Designing a minibinder against a DUF3471 domain-containing protein

The target is a DUF3471 domain-containing protein from Rhodocytophaga.

Target sequence: MYFPFILILLLTSSFTTSTPTNSFSGLHFFNVADVKEYEGIYSFQEDSPVRKYTITSKDNDLYGEADSYGANKLVKQAEADTFVSTSTYGSTIIFTRDGSTKKVTGLRLIIQGNTLQASRDK

Starting binder: MSEEELDEEIKRRMKIMRDLVKRIIEIIEAIAKNGDDDDETEDLVKKLKEALLSLLIQFMIFLKALRAALLQQQ

Structure prediction before any mutation:
Amino acid sequence: MYFPFILILLLTSSFTTSTPTNSFSGLHFFNVADVKEYEGIYSFQEDSPVRKYTITSKDNDLYGEADSYGANKLVKQAEADTFVSTSTYGSTIIFTRDGSTKKVTGLRLIIQGNTLQASRDK
Amino acid sequence: MSEEELDEEIKRRMKIMRDLVKRIIEIIEAIAKNGDDDDETEDLVKKLKEALLSLLIQFMIFLKALRAALLQQQ
């Protein structure tokens, strides 16, 4: 059994949210109000087990729903554009952006050892 | 991945799927027993949807492993 250097799992449960003291200026938390930039419908490739992922926001929280399987709150992680779902089975959502406009253009859904890629609908 | 590793992966996914199906049946039975508690029923339906999604993802992982094993037999 070896090997190799497959760096696996760094993207999954590696983040713990500690409860740092919040401060206003010099915020590292930032732009919580900007969760609206992620809102939208994202479409997976045709060979994917799910067709779409819907992102909504309420009271500065994000919610994600795969197809109609039920919406779950998304918890922001330390890494940019990275969230973890509160669903029973968990998942990680990493949004992707265009390199020049910086607009959110897609997401990767990492769930149960599988990575699904979706593009933002217009 | 070796043929032996693929065989173990397939067996592992089959066990996970069997356990998910058992869990799904238990949730359905709990919904059926839960006649008049709308909040508890809503929670159970949410759990059912999550289990169904999990089963779908596991089935896809299983099919990928099965395809890889079949291609190695060529």

All structures and binding outcomes here are computer predictions, not measurements.

Carrying K11R and E42M, the binder is predicted to bind better than the starting design. Neither position, in helix 1 and helix 2 respectively, touches the target steadily before or after. Binder M60 gains contact with target N114, but the contacts do not explain why. This mutant becomes the incumbent.

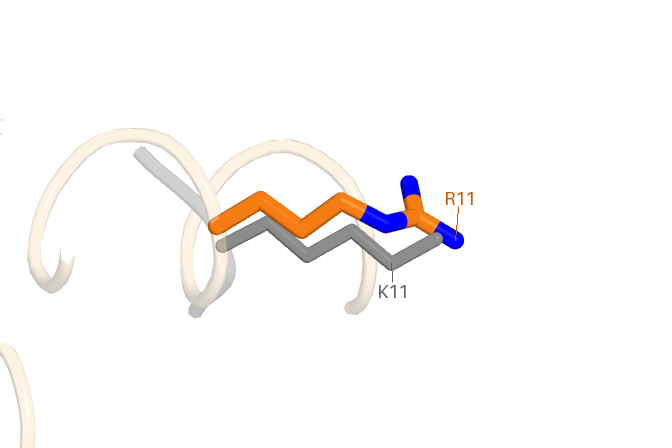
K11R, with no target residue near enough to draw; close-ups show old side chains gray, new ones orange and target residues blue. The close-ups each come from a single predicted structure, whose polar contacts are dashed; the text counts only contacts that most of the models share.

For S54Y with L56I, both in helix 2, the predicted binding outlook is neutral. The tyrosine keeps serine's contact with target Y89 and hydrogen bond to target Q112, while isoleucine meets target P49 as leucine did. These preserved roles may explain the tie. The incumbent stays.

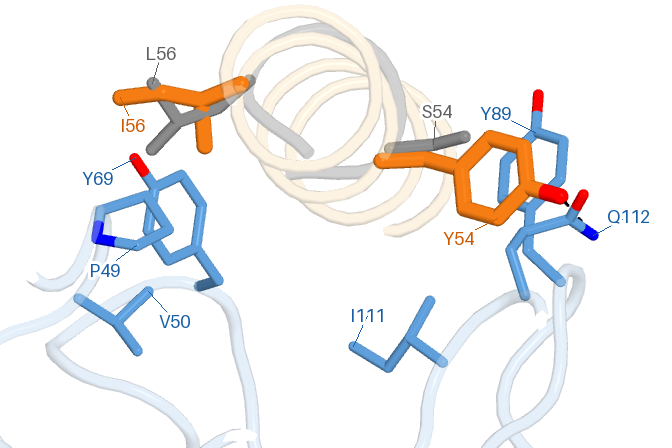
S54Y and L56I with target P49, Y89 and Q112.

If the binder takes on K49I and L56F in helix 2, its predicted engagement is severely impaired. The model cannot place it reliably, so there are no new contacts to read. The original lysine lay against target Y69 and the leucine against target P49. Either replacement could fit poorly, and both are dropped.

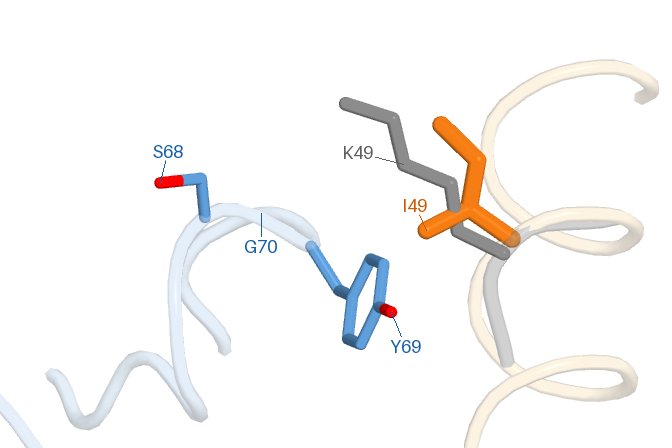
K49I with target S68, Y69 and G70.

Modelled with the target, the I24Q and I25V mutant seems a stronger binder. Both sites are in helix 1. Q24 stays clear of the target, while V25 now meets target Y69. Along that helix, R11 reaches target D47, M14 reaches target P49, and R18 hydrogen-bonds to the backbone of target E46. Closer seating of helix 1 may outweigh binder L53's lost contact with target I111. This is the new incumbent.

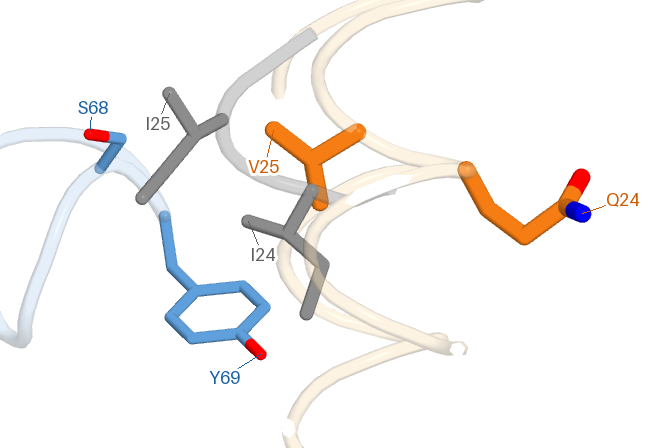
I24Q and I25V with target S68 and Y69, the old binder overlaid on the new pose.

K22P with E50P is expected to make the binder looser than the incumbent. In helix 2, E50 hydrogen-bonded to target N72 and T88 and lay against target S87, T88 and Y89. Proline keeps only the Y89 contact, and binder K46 loses its hydrogen bonds too. P22 in helix 1 gains target Y69, but prolines can also distort helices. Neither mutation is kept.

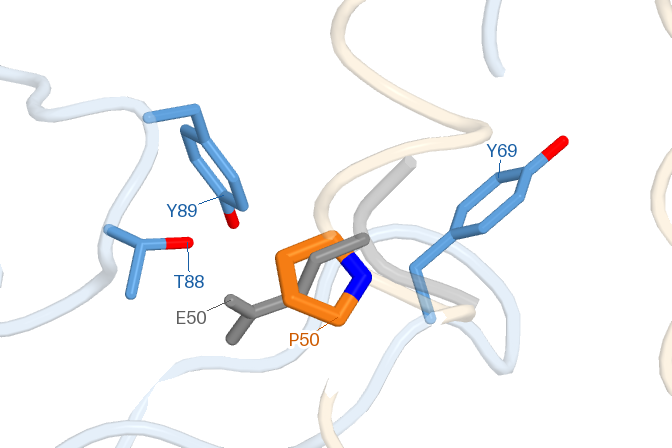
E50P with target Y69, T88 and Y89, the old binder overlaid on the new pose.

Carrying R18Q and M60H, the binder is predicted to bind worse. R18 hydrogen-bonded to the backbone of target loop residues E46 and S48 and rested against target P49 and R51, whereas the shorter glutamine makes no lasting contact. In helix 2, histidine keeps target P49 but loses methionine's reach to target N114 and L116. Either loss could matter, and the incumbent stands.

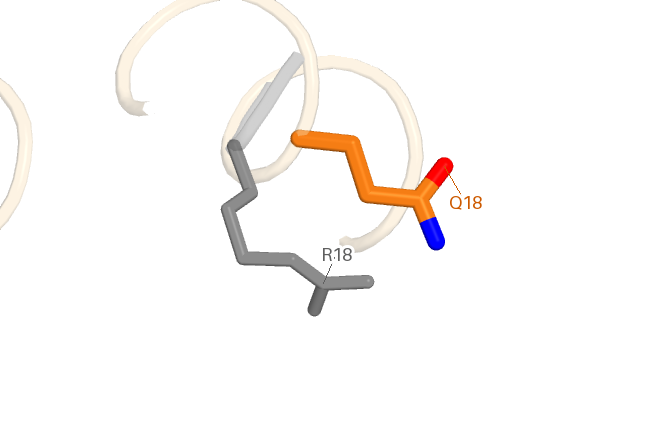
R18Q, the old binder overlaid on the new pose, with no target residue near enough to draw.

The predicted outlook for R18K with I57M is negative. Lysine retains the backbone hydrogen bonds but no longer lies against target R51. In helix 2, methionine keeps isoleucine's contacts with target P49 and I111 but loses Q112, and binder M60 leaves target L116. Even these conservative swaps seem to loosen the fit, and they are discarded.

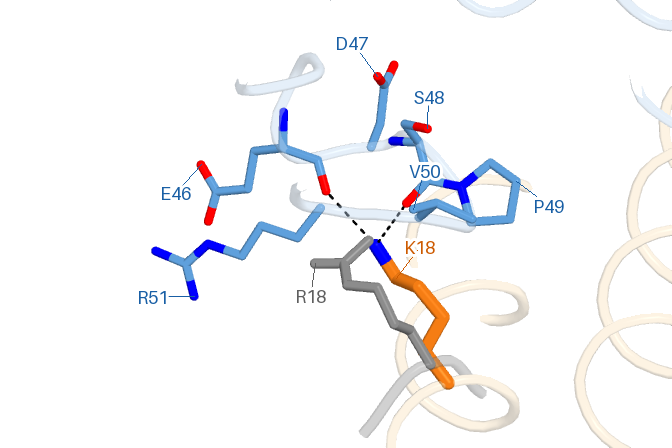
R18K with the target loop from E46 to R51.

With R18N, K22E, E50K and L56R, engagement is predicted to be greatly impaired. The binder shifts, and E22 and R56 form salt bridges with target R51 and D67 respectively, though each also lies near a like charge. Meanwhile N18 holds only the backbone of target S48, K50 lacks glutamate's hydrogen bonds, and binder V21 and V25 leave target Y69. The new charge pairs apparently cannot compensate, so the incumbent remains.

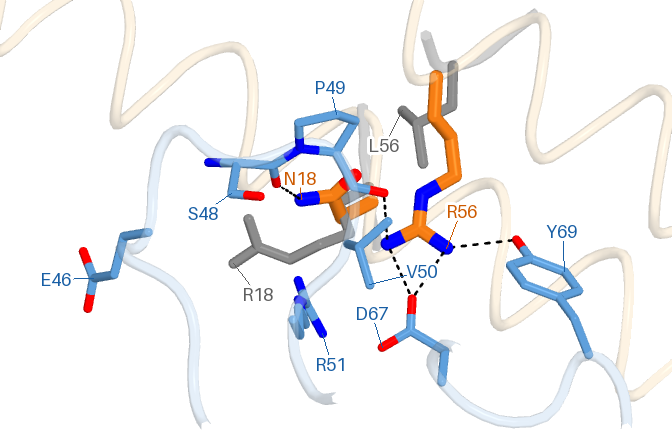
R18N and L56R with target S48, P49, R51, D67 and Y69, the old binder overlaid on the new pose.

In the model, the R18K and L56I mutant looks like a weaker binder and is set aside. Lysine keeps target S48 and P49 but loses E46 and R51, and binder M60 again leaves target L116. I56 still meets target P49 and was tolerated in an earlier pairing, so suspicion falls on the lysine. Arginine's broad guanidinium group may suit this loop better.

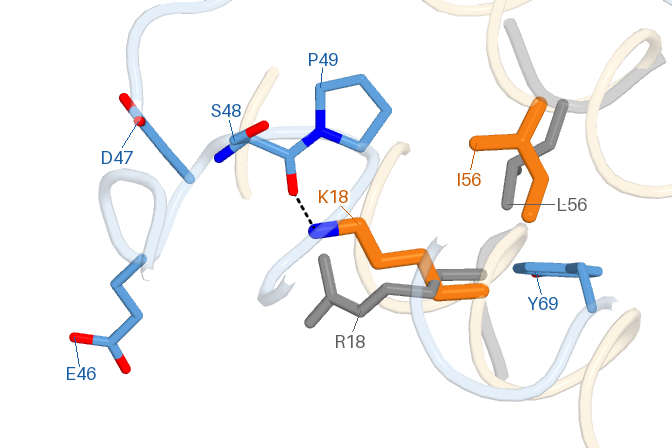
R18K and L56I with target E46, S48 and P49, the old binder overlaid on the new pose.

E29W with K49M is expected to leave binding neither tighter nor looser. Methionine rests against target Y69 as lysine did, but cannot donate its hydrogen bond to the backbone of target S68. W29 in helix 1 supplies one, where glutamate only grazed S68. This exchange may balance out, although binder K46 and E50 also lose bonds to target A71 and N72 respectively. The incumbent is unchanged.

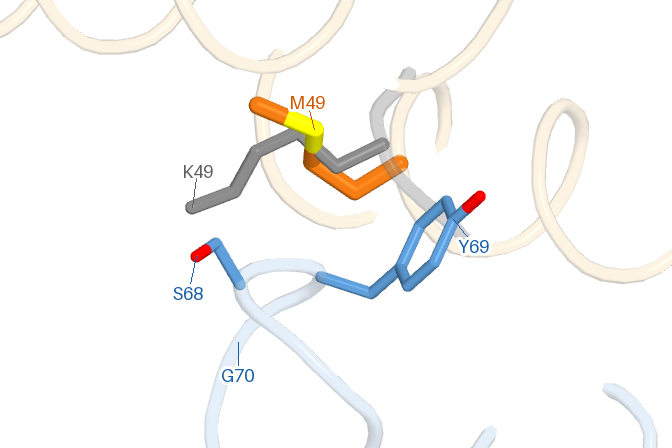
K49M with target S68, Y69 and G70.

Carrying K33E and I61V, the binder is predicted to bind like the incumbent, which stays. Position 33 in helix 1 is off the interface with either charge. In helix 2, the smaller valine only brushes target N114, suggesting that isoleucine's fuller contact contributes little.

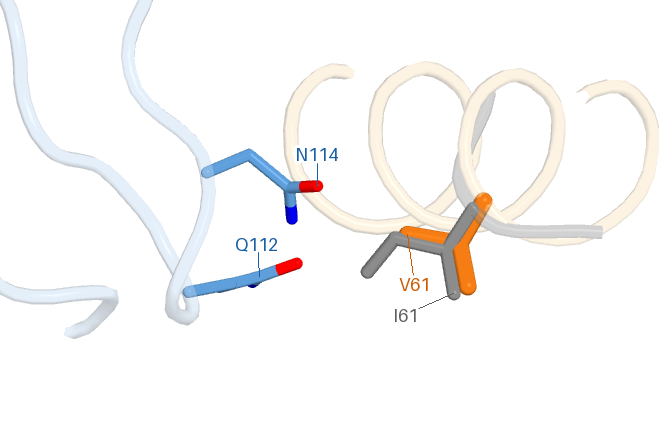
I61V with target Q112 and N114.

For S54D with I57V, the predicted outlook is strongly negative. Aspartate sets a charge against target Y89, which serine only skimmed. Valine retains target I111 but loses P49 and Q112. The binder shifts, and R11, M14 and R18 lose contacts with the target loop. Crowding a charge against a ring and shrinking a central hydrophobic residue are both plausible causes. The mutant is dropped.

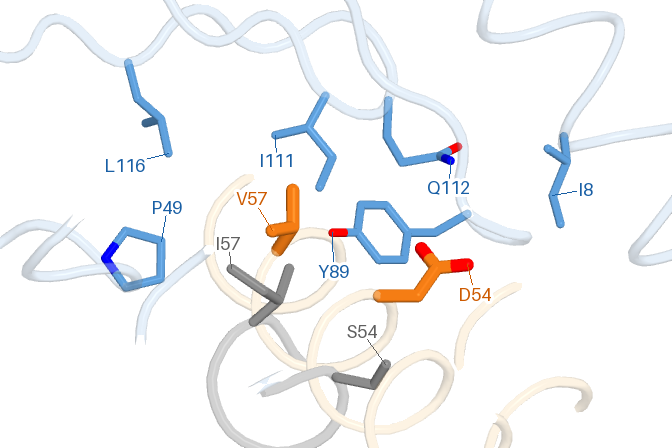
S54D and I57V with target P49, Y89, I111 and Q112.

If the binder takes on M14Y and I57Y, the model expects much poorer engagement. Y14 only grazes target D47 and P49, loosening methionine's contact with the proline. Y57 keeps target P49 and I111 and trades Q112 for Y89. The rings may fit awkwardly, though the contacts hardly explain so large a fall. Neither is retained.

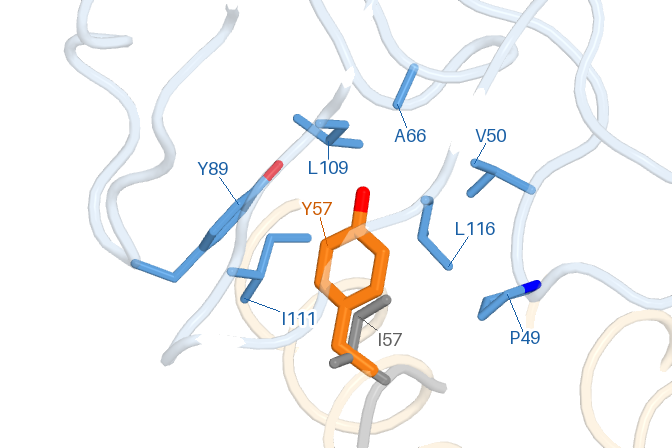
I57Y with target P49, Y89, I111 and L116.

Modelled in complex, the L53F and K64Q mutant appears a far weaker binder and is rejected. Both sites are in helix 2. Phenylalanine adds target V50, A66 and I111 to leucine's Y69 and Y89, but Q64 lacks lysine's hydrogen bond to target N114. Binder R11 also leaves target D47, and M14 and L56 leave target P49. The larger ring may prop the surfaces apart, a reminder that local gains can accompany wider losses.

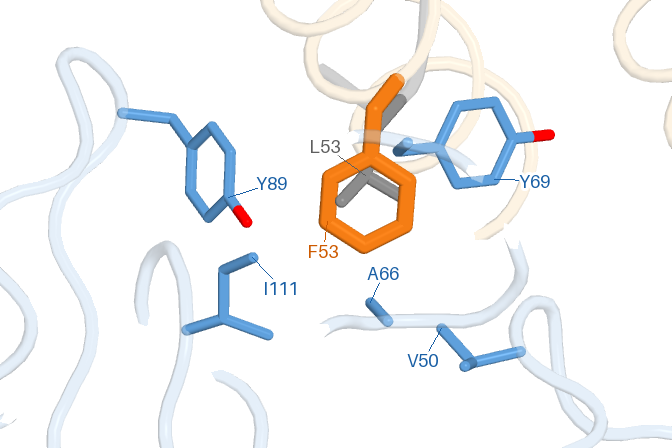
L53F with target V50, A66, Y69, Y89 and I111.

K22F with E50L makes for a looser binder in the prediction. F22 merely brushes target S68 and Y69. Leucine keeps target Y89 but cannot reproduce glutamate's hydrogen bonds to N72 and T88. Since leucine suits a helix, this suggests that the polar contacts matter in themselves, although position 22 changes too. The incumbent holds.

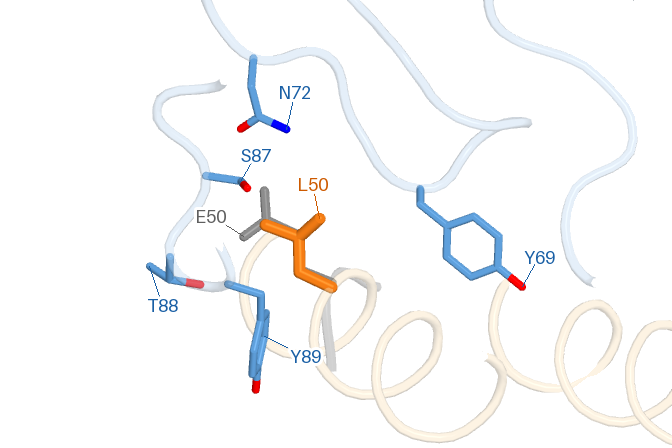
E50L with target N72, S87, T88 and Y89.

Carrying E50S, L53V, S54Q and L56F, the binder is predicted to bind far worse, and no dependable complex emerges. These helix 2 mutations shorten the side chains that reached target T88 and Y69 and enlarge those beside target Q112 and P49. Both mutants containing L56F lack a reliable pose, but neither isolates it. All these changes are discarded.

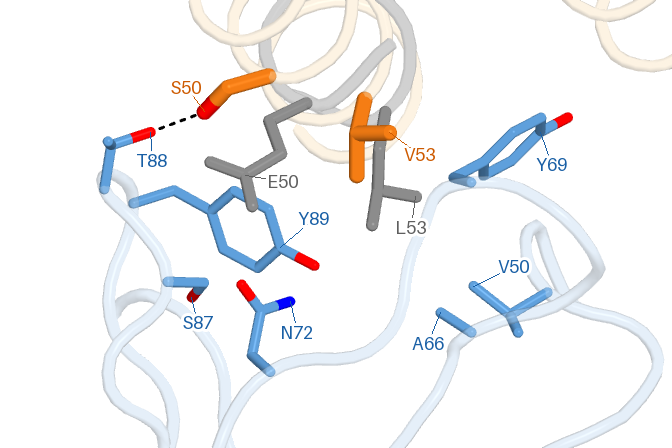
E50S and L53V with target Y69, N72, T88 and Y89.

For D37G, D38N, D43A and K47L, the predicted outlook is positive. Positions 37 and 38, in the loop between the helices, and 43, in helix 2, make no steady target contact before or after. L47 grazes target T88 as lysine did, while binder K46 gains target G70. Removing clustered negative charge may settle the loop and the start of helix 2, but the contacts say little. This mutant becomes the incumbent.

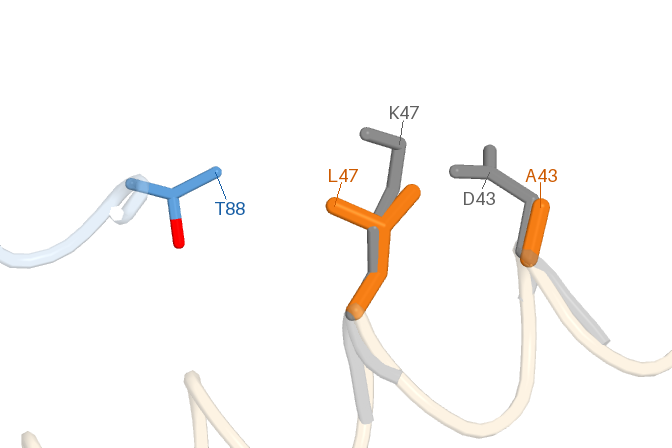
D43A and K47L with target T88.

That last mutant is the best overall and is predicted to bind far better than the start, with a confidently modelled interface. It carries K11R, I24Q, I25V, D37G, D38N, E42M, D43A and K47L.

Final binder: MSEEELDEEIRRRMKIMRDLVKRQVEIIEAIAKNGDGNDETMALVKLLKEALLSLLIQFMIFLKALRAALLQQQ

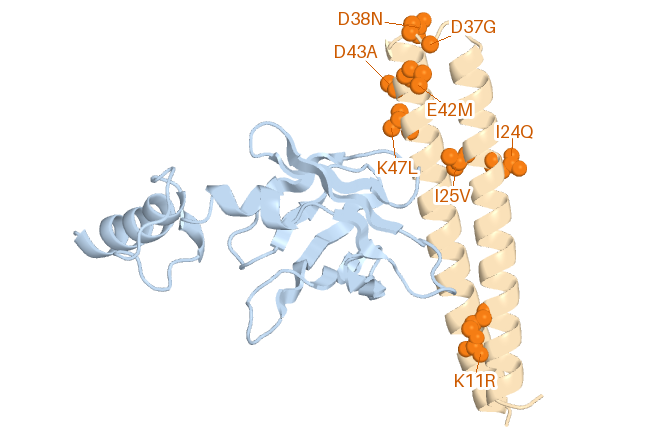
The final complex, with the target pale blue, the binder pale orange and side chains that differ from the start as orange spheres.

The predictions favor a hydrophobic core of moderate size: binder L53 against target Y69 and Y89, I57 against target P49, I111 and Q112, and M14, L56 and M60 around target P49. Small valines at binder positions 21 and 25 rest against target Y69. Around this core they favor polar partners: arginine at 18 for the backbone of target E46 and S48, glutamate at 50 for target N72 and T88, and lysines at 46 and 64 for target N72 and N114.

Mutants with aromatic rings at binder positions 14, 53, 56 or 57, aspartate at 54, or any tested replacement of R18, E50 or I57 fare worse in the model, whereas those with tyrosine at 54, methionine at 49 or valine at 61 hold level. Because mutations always come in groups, these preferences remain inferences. The predicted gains come from keeping the core and its polar partners while changing residues at the edge of the interface or beyond it.